Minibinder mutations against Na(+)-translocating NADH-quinone reductase subunit F

A tyrosine on an exposed strand was the most distinctive residue of this site on Na(+)-translocating NADH-quinone reductase subunit F, offering both a backbone to pair with and a ring to lean against. A 77-residue minibinder covered that strand, a target helix and a neighbouring nonpolar patch. Nothing was measured in the laboratory: all structures and effects on binding were computed.

Target sequence: MEFTEEELHYMAMNFIGEELQKMGFEFLAVNSKLKKHPQFVTYKKNEKNIFVLVQASLPPDDYTRLPAIASKMVAHAREQDARVWFAGVGITHADDLSRKPVKGEAYKLLFNGFNFLS

Starting binder: KKLIIFLFPRDDDDDDDDDDGEAIRITIEELEKKEVEVEGEGEGEYEADDKRYKQTFLKLKLDGKNYLAMYSEEIEN

Computed backbone of the complex, before any changes:
Amino acid sequence: MEFTEEELHYMAMNFIGEELQKMGFEFLAVNSKLKKHPQFVTYKKNEKNIFVLVQASLPPDDYTRLPAIASKMVAHAREQDARVWFAGVGITHADDLSRKPVKGEAYKLLFNGFNFLS
Amino acid sequence: KKLIIFLFPRDDDDDDDDDDGEAIRITIEELEKKEVEVEGEGEGEYEADDKRYKQTFLKLKLDGKNYLAMYSEEIEN
């Protein structure tokens, strides 16, 4: 059985949210609806807030490709004196990076770090 | 060290209202104090950055609303 788009989105957000916590960030907002951005707004004392864009991608799509809304988000964040990070997360079958993940079978999360858009 | 988990809203009852999509941020300690109805549990396994993880998926009802929670535990060799 395949994962739904919503499930894949949540899997990516949950993974990135944990990474952000490990880095010492706190969350001011978490927007999990598929068409709503940014996915996270983070806070850390004495630092600018960060709008974090999270995107789940399936093979054969390039999980590092910036979303179309990236430039608008940078402009919006500048108005709020905030920065923008992009976190692309590829989700694949564990056996083959070109296969889509399958429920009940092991999968792999691909993440090459945050892309600092501002 | 308090770990935040996310409760992601599920769409199985959301065809009536407008915007109901905000995730809840909650510690495990706080969640244990709440009256939560577990409606289902799933397990997954994933690899990230050469480490393997067991991921638990929980279908929850909290305050009459449906959520999906997930948390990961690293699998030791």
């Amino acid at each position: 059985m395949e994962f739904t788009e919503e499930e894949l989105h949540y899997m990516a957000m949950n993974f990135i949210g944990e990474e952000l916590q490990k880095m010492g960030f706190e969350f001011l907002a978490v927007n999990s609806k598929l068409k709503k951005h940014p996915q996270f707004v983070t806070y850390k004392k004495n630092e600018k807030n960060i709008f974090v864009l999270v995107q789940a991608s399936l093979p054969p799509d390039d999980y590092t490709r910036l979303p179309a809304i990236a430039s608008k988000m940078v402009a919006h964040a500048r108005e709020q004196d905030a920065r923008v990070w992009f976190a692309g997360v590829g989700i694949t079958h564990a056996d083959d990076l070109s296969r889509k993940p399958v429920k009940g079978e092991a999968y792999k999360l691909l993440f090459n770090g945050f892309n600092f858009l501002s | 060290k308090k770990l935040i988990i996310f409760l992601f809203p599920r769409d199985d009852d959301d065809d009536d209202d407008d915007d109901d999509g905000e995730a809840i941020r909650i510690t495990i300690e706080e969640l244990e104090k709440k009256e939560v109805e577990v409606e289902g549990e799933g397990e997954g396994e994933y690899e990230a950055d050469d480490k393997r993880y067991k991921q638990t998926f929980l279908k929850l009802k909290l305050d009459g609303k449906n959520y999906l929670a997930m948390y990961s535990e690293e699998i030791e060799n």

Each step mutated the template, meaning the best design up to that point.

Step 1, I4Y in the binder's first strand, left predicted binding essentially unchanged. Tyrosine still rested against target Q21 but lacked the backbone hydrogen bond that isoleucine had made to it, and binder R25 lost touch with target V30. The larger ring brought no evident advantage and was not kept.

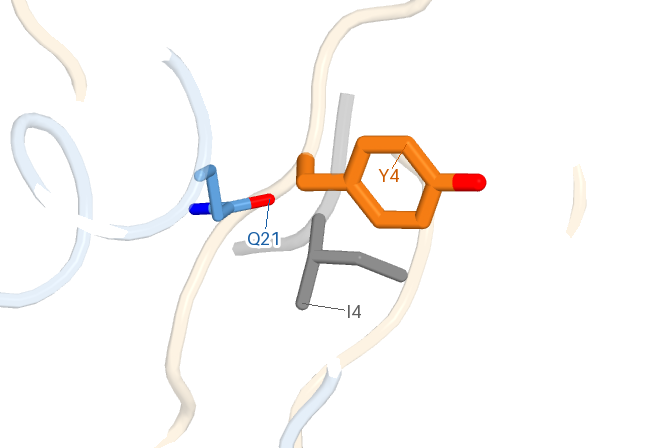
I4Y beside target Q21, with the old side chain gray, the new one orange and target residues blue. Only one of the repeated predictions is pictured each time, with dashes for its possible hydrogen bonds; a bond that most other predictions lack is treated as absent in the text.

Step 2 combined R25Y+Y46R+Q55E across three strands, and computed binding went down. Binder Y25 added hydrogen bonds to the backbone of target F27 and L28, while R46 and E55 stayed on target Y107. However, binder E47 lost its backbone pairing with target L109, and binder A48 left target F15. A loosened third strand may have outweighed the gains, though no single mutation could be blamed.

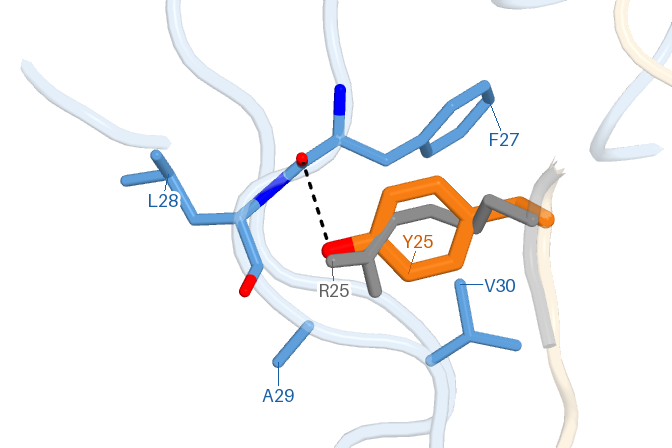
R25Y with target F27, L28, A29 and V30.

In step 3, the loop mutation E22L reduced predicted binding. Glutamate had only grazed target V30, whereas leucine lay against target N31. Binder A23 gained a backbone hydrogen bond with target V30, but binder I4 lost its bond to target Q21, suggesting that contact here came at a cost elsewhere.

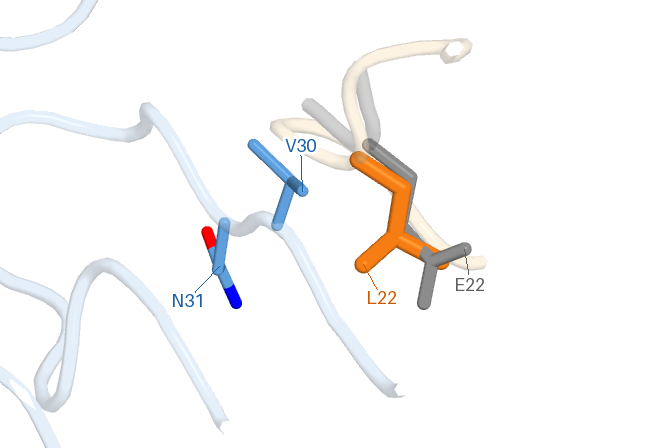
E22L with target V30 and N31.

Step 4 tried E22W at the same position, and computed binding fell sharply. The indole spread over target A29, V30 and N31, and new backbone hydrogen bonds formed, although the one from binder I4 to target Q21 again disappeared. These contacts did not explain so large a drop. With both hydrophobic replacements faring worse, the loop may prefer a polar residue here.

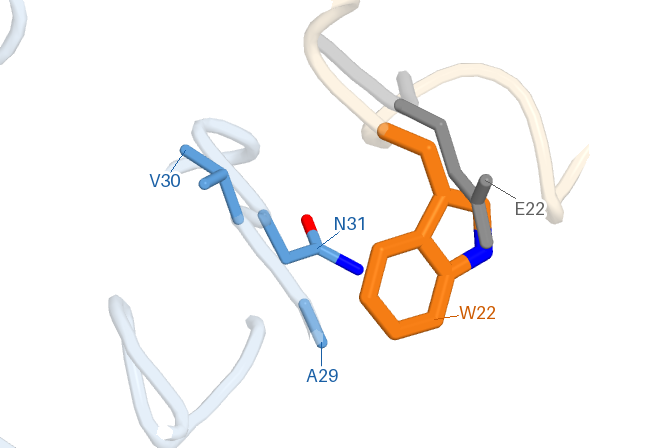
E22W with target A29, V30 and N31.

With G21Y, next door in the loop, step 5 lowered predicted binding. Glycine had scarcely reached target S32; tyrosine paired with it through the backbone, as binder A23 did with target V30. The ring itself found no packing partner, so glycine's flexibility was perhaps given up for little return.

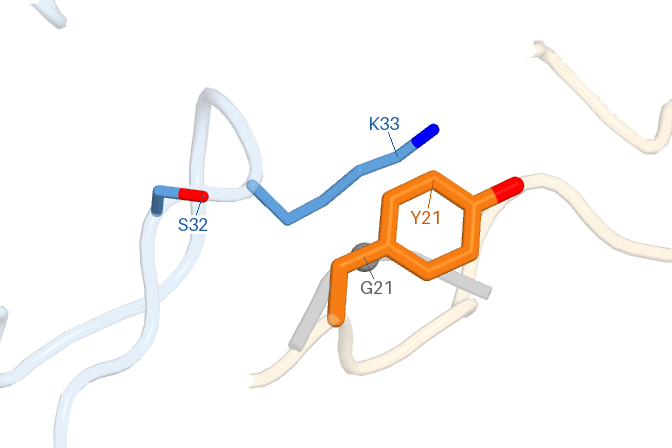
G21Y with target S32 and K33.

Step 6 made F6Y in the first strand, and predicted binding was greatly reduced. Phenylalanine had sat among target G17, F27, V30 and F40. Tyrosine instead lay against target N14 and G17, hydrogen bonding to the G17 backbone and abandoning the nonpolar side chains. A hydroxyl is costly to bury without a partner, which may have drawn the ring out of that pocket.

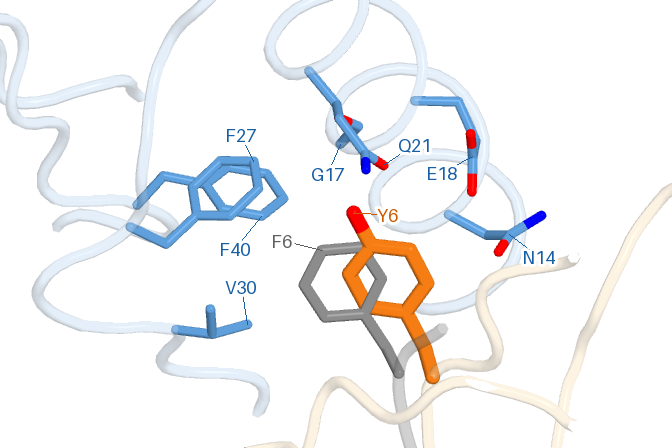
F6Y with target N14, G17, E18, Q21, F27, V30 and F40.

Step 7 reversed a loop charge with D49R, and predicted binding improved. Aspartate had made no lasting contact, while arginine formed a salt bridge with target E19, despite the like charge of target K22 nearby. Binder G21 and A23 also paired with the backbone of target S32 and V30, though binder I4 stopped packing against target Q21. A long, positive side chain probably suited this acidic stretch of helix, and the design became the template.

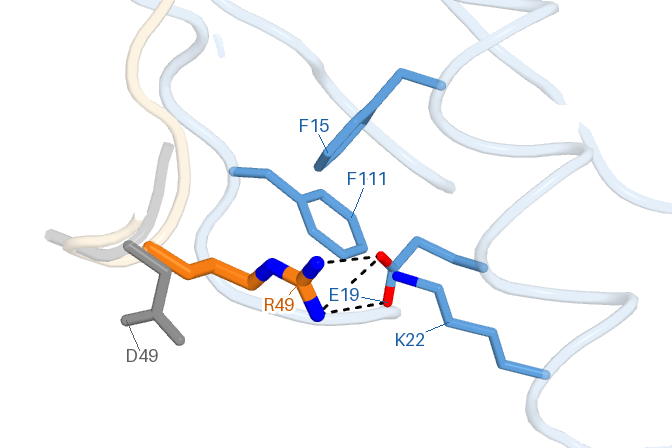
D49R with target F15, E19, K22 and F111.

In step 8, F8L in the first strand sent computed binding far down. Phenylalanine had nestled among target Y10, M13, N14 and S32, bridging the helix and a loop. The leucine variant could not be placed reliably on the target, so its contacts were unknown; the smaller side chain presumably failed to fill that space.

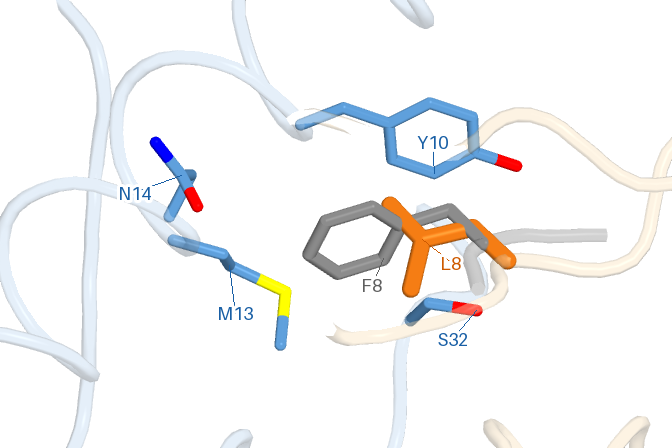
F8L with target Y10, M13, N14 and S32.

Step 9 took Y46R alone, in the third strand, and predicted binding was reduced. Like tyrosine, arginine lay on target Y107 and L109, and it added a salt bridge to target E18, while binder E47 gained one to target K108. The contacts did not account for the decline. Possibly an aromatic ring covered this surface better, and exposed salt bridges repaid little.

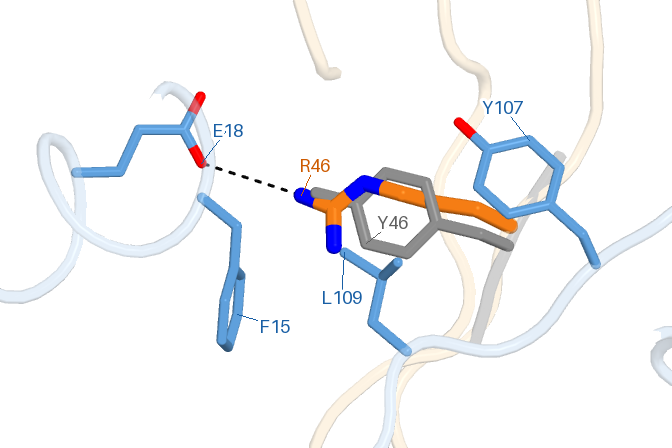
Y46R with target F15, E18, Y107 and L109.

Step 10 enlarged another third-strand residue with A48L, and computed binding went down. Leucine kept alanine's contact with target F15 and also reached target L109. But the salt bridge from binder R49 to target E19 was lost, as was the backbone bond from binder A23 to target V30. The extra bulk may have displaced the adjacent arginine.

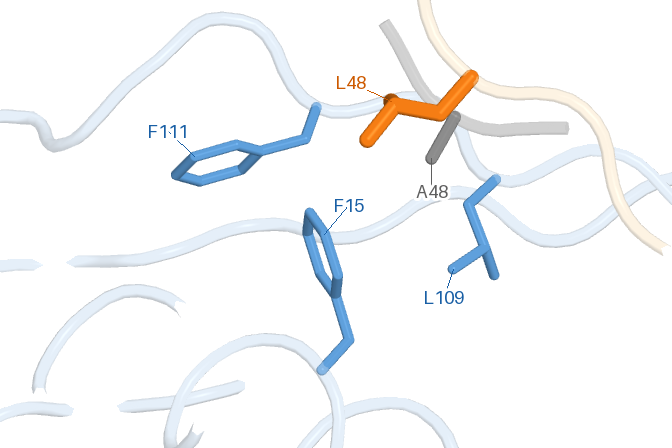
A48L with target F15, L109 and F111.

Step 11 introduced F6W+R25I+E45V in the first three strands, and computed binding went up. Tryptophan held on to target G17, F27 and F40, gave up V30 and added N14 and E18. Unlike tyrosine, it apparently could extend along the helix without leaving the aromatic pocket. Binder I25 kept only the packing against target F27 from arginine's contacts, and binder V45 preserved the backbone pairing with target Y107.

Elsewhere, binder R49, Q55 and F57 gained contacts with target F15, N14 and M11, respectively, while backbone bonds to target Q21 and S32 lapsed. A closer fit along the helix was a plausible cause, but the credit could not be divided among the mutations. All three joined D49R in the template.

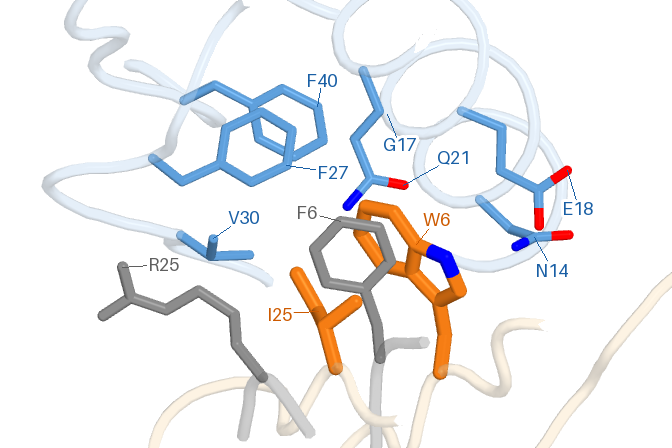
F6W and R25I with target N14, G17, E18, Q21, F27, V30 and F40.

Step 12, F8L+A23V+V45F, reduced predicted binding severely. In the template, binder F8 lay between the target's helix and loop, A23 touched target V30, and V45 paired with target Y107. No dependable arrangement emerged for the variant. Since F8L alone had done the same, it was the likeliest cause, and the other two mutations could not be judged.

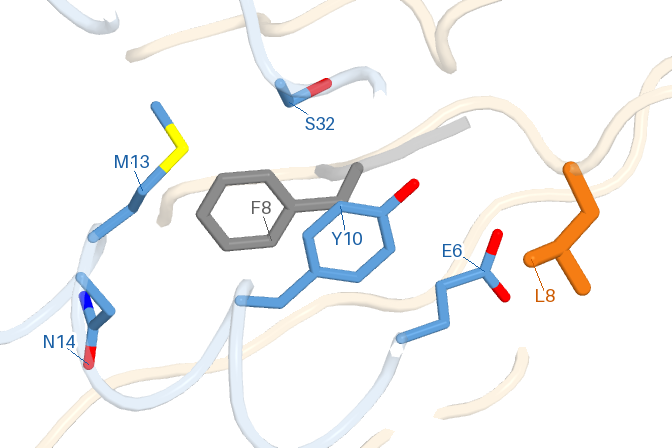
F8L, with the variant laid onto the earlier design's pose, beside target E6, Y10, M13, N14 and S32.

After K59Y in the fourth strand, step 13, predicted binding was about the same. Lysine had no stable partner, and tyrosine made a hydrogen bond to target E7. Such a bond may do little more than replace one to water, and the template kept its lysine.

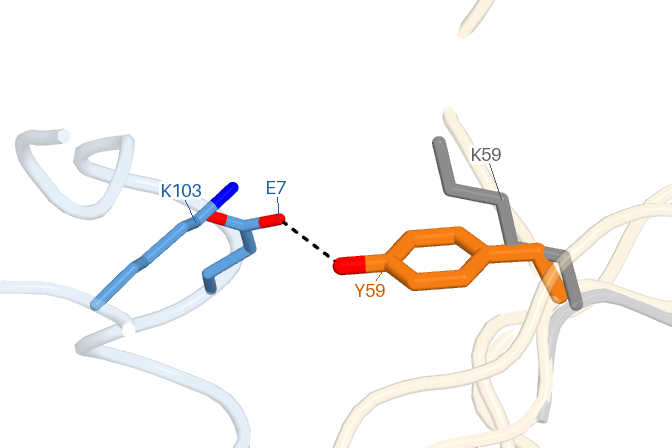
K59Y with target E7 and K103.

Step 14 placed I28L in the binder's helix, and computed binding dropped steeply. Neither side chain made steady contact with the target, and the backbone bonds gained by binder G21 and A23 offered no explanation. The different branching of leucine might have disturbed the binder's own packing.

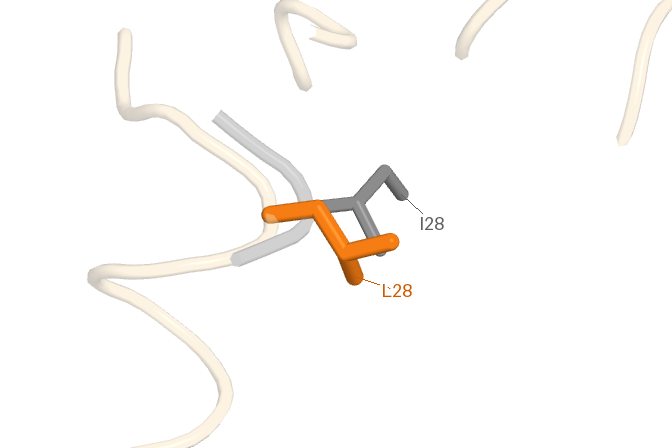
I28L, with no target residue close enough to be drawn.

Step 15 returned to Y46R on the newer template, and predicted binding was reduced. Arginine again bridged to target E18 while lying on target Y107 and L109. Binder V45 and S72 gained contacts with target A106 and E18, but binder Q55 lost its hydrogen bond to target Y107. The repeated result strengthened the inference that a charge could not stand in for the ring here.

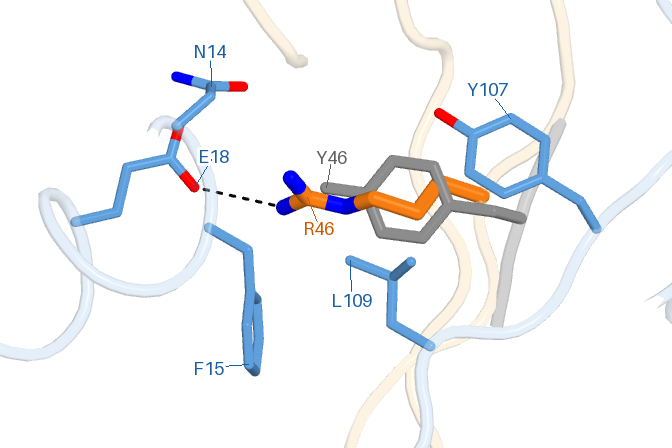
Y46R with target N14, F15, E18, Y107 and L109.

Step 16 applied R10I+L68A+M70I in the first and fifth strands, and computed binding went down. Binder position 10 stayed at the fringe of the interface, A68 settled against target Y10, which leucine had only brushed, and I70 met target Y10, M11 and N14 as methionine had. Binder D11 was no longer near the like charge of target E6, but binder R49 came close to target K22. Neither the contacts nor the combined result singled out a cause.

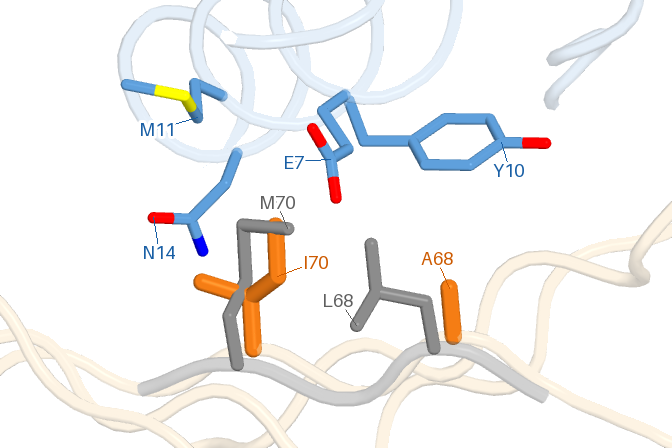
M70I and L68A with target E7, Y10, M11 and N14.

The best design overall was the template from step 11, carrying F6W+R25I+E45V+D49R. Its predicted binding was improved over the start, and its interface was modelled with confidence.

Final binder: KKLIIWLFPRDDDDDDDDDDGEAIIITIEELEKKEVEVEGEGEGVYEARDKRYKQTFLKLKLDGKNYLAMYSEEIEN

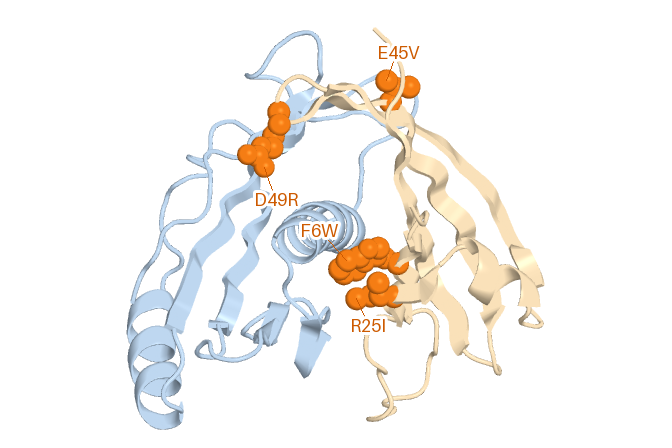
The final complex, with the target pale blue, the binder pale orange and side chains that differ from the start as orange spheres.

The predictions favored a binder anchored by aromatic side chains: phenylalanine at position 8 against target Y10, M13, N14 and S32, tyrosine at 46 over target Y107 and L109, and tryptophan at 6 between the target helix and target F27 and F40, the last tested only alongside I25 and V45. They also favored arginine at binder position 49, facing target E19, with a small alanine at 48. The best model retained backbone pairing from binder positions 45 and 47 to target Y107 and L109, polar Q55 between target N14 and Y107, and nonpolar F57 and M70 on the target helix.

On the binder, the predictions argued most strongly against leucine at 8 or 28, tyrosine at 6 and tryptophan at 22, and also against arginine at 46, leucine at 22 or 48 and tyrosine at 21. Extra hydrogen bonds and salt bridges were, by themselves, a poor guide to predicted binding.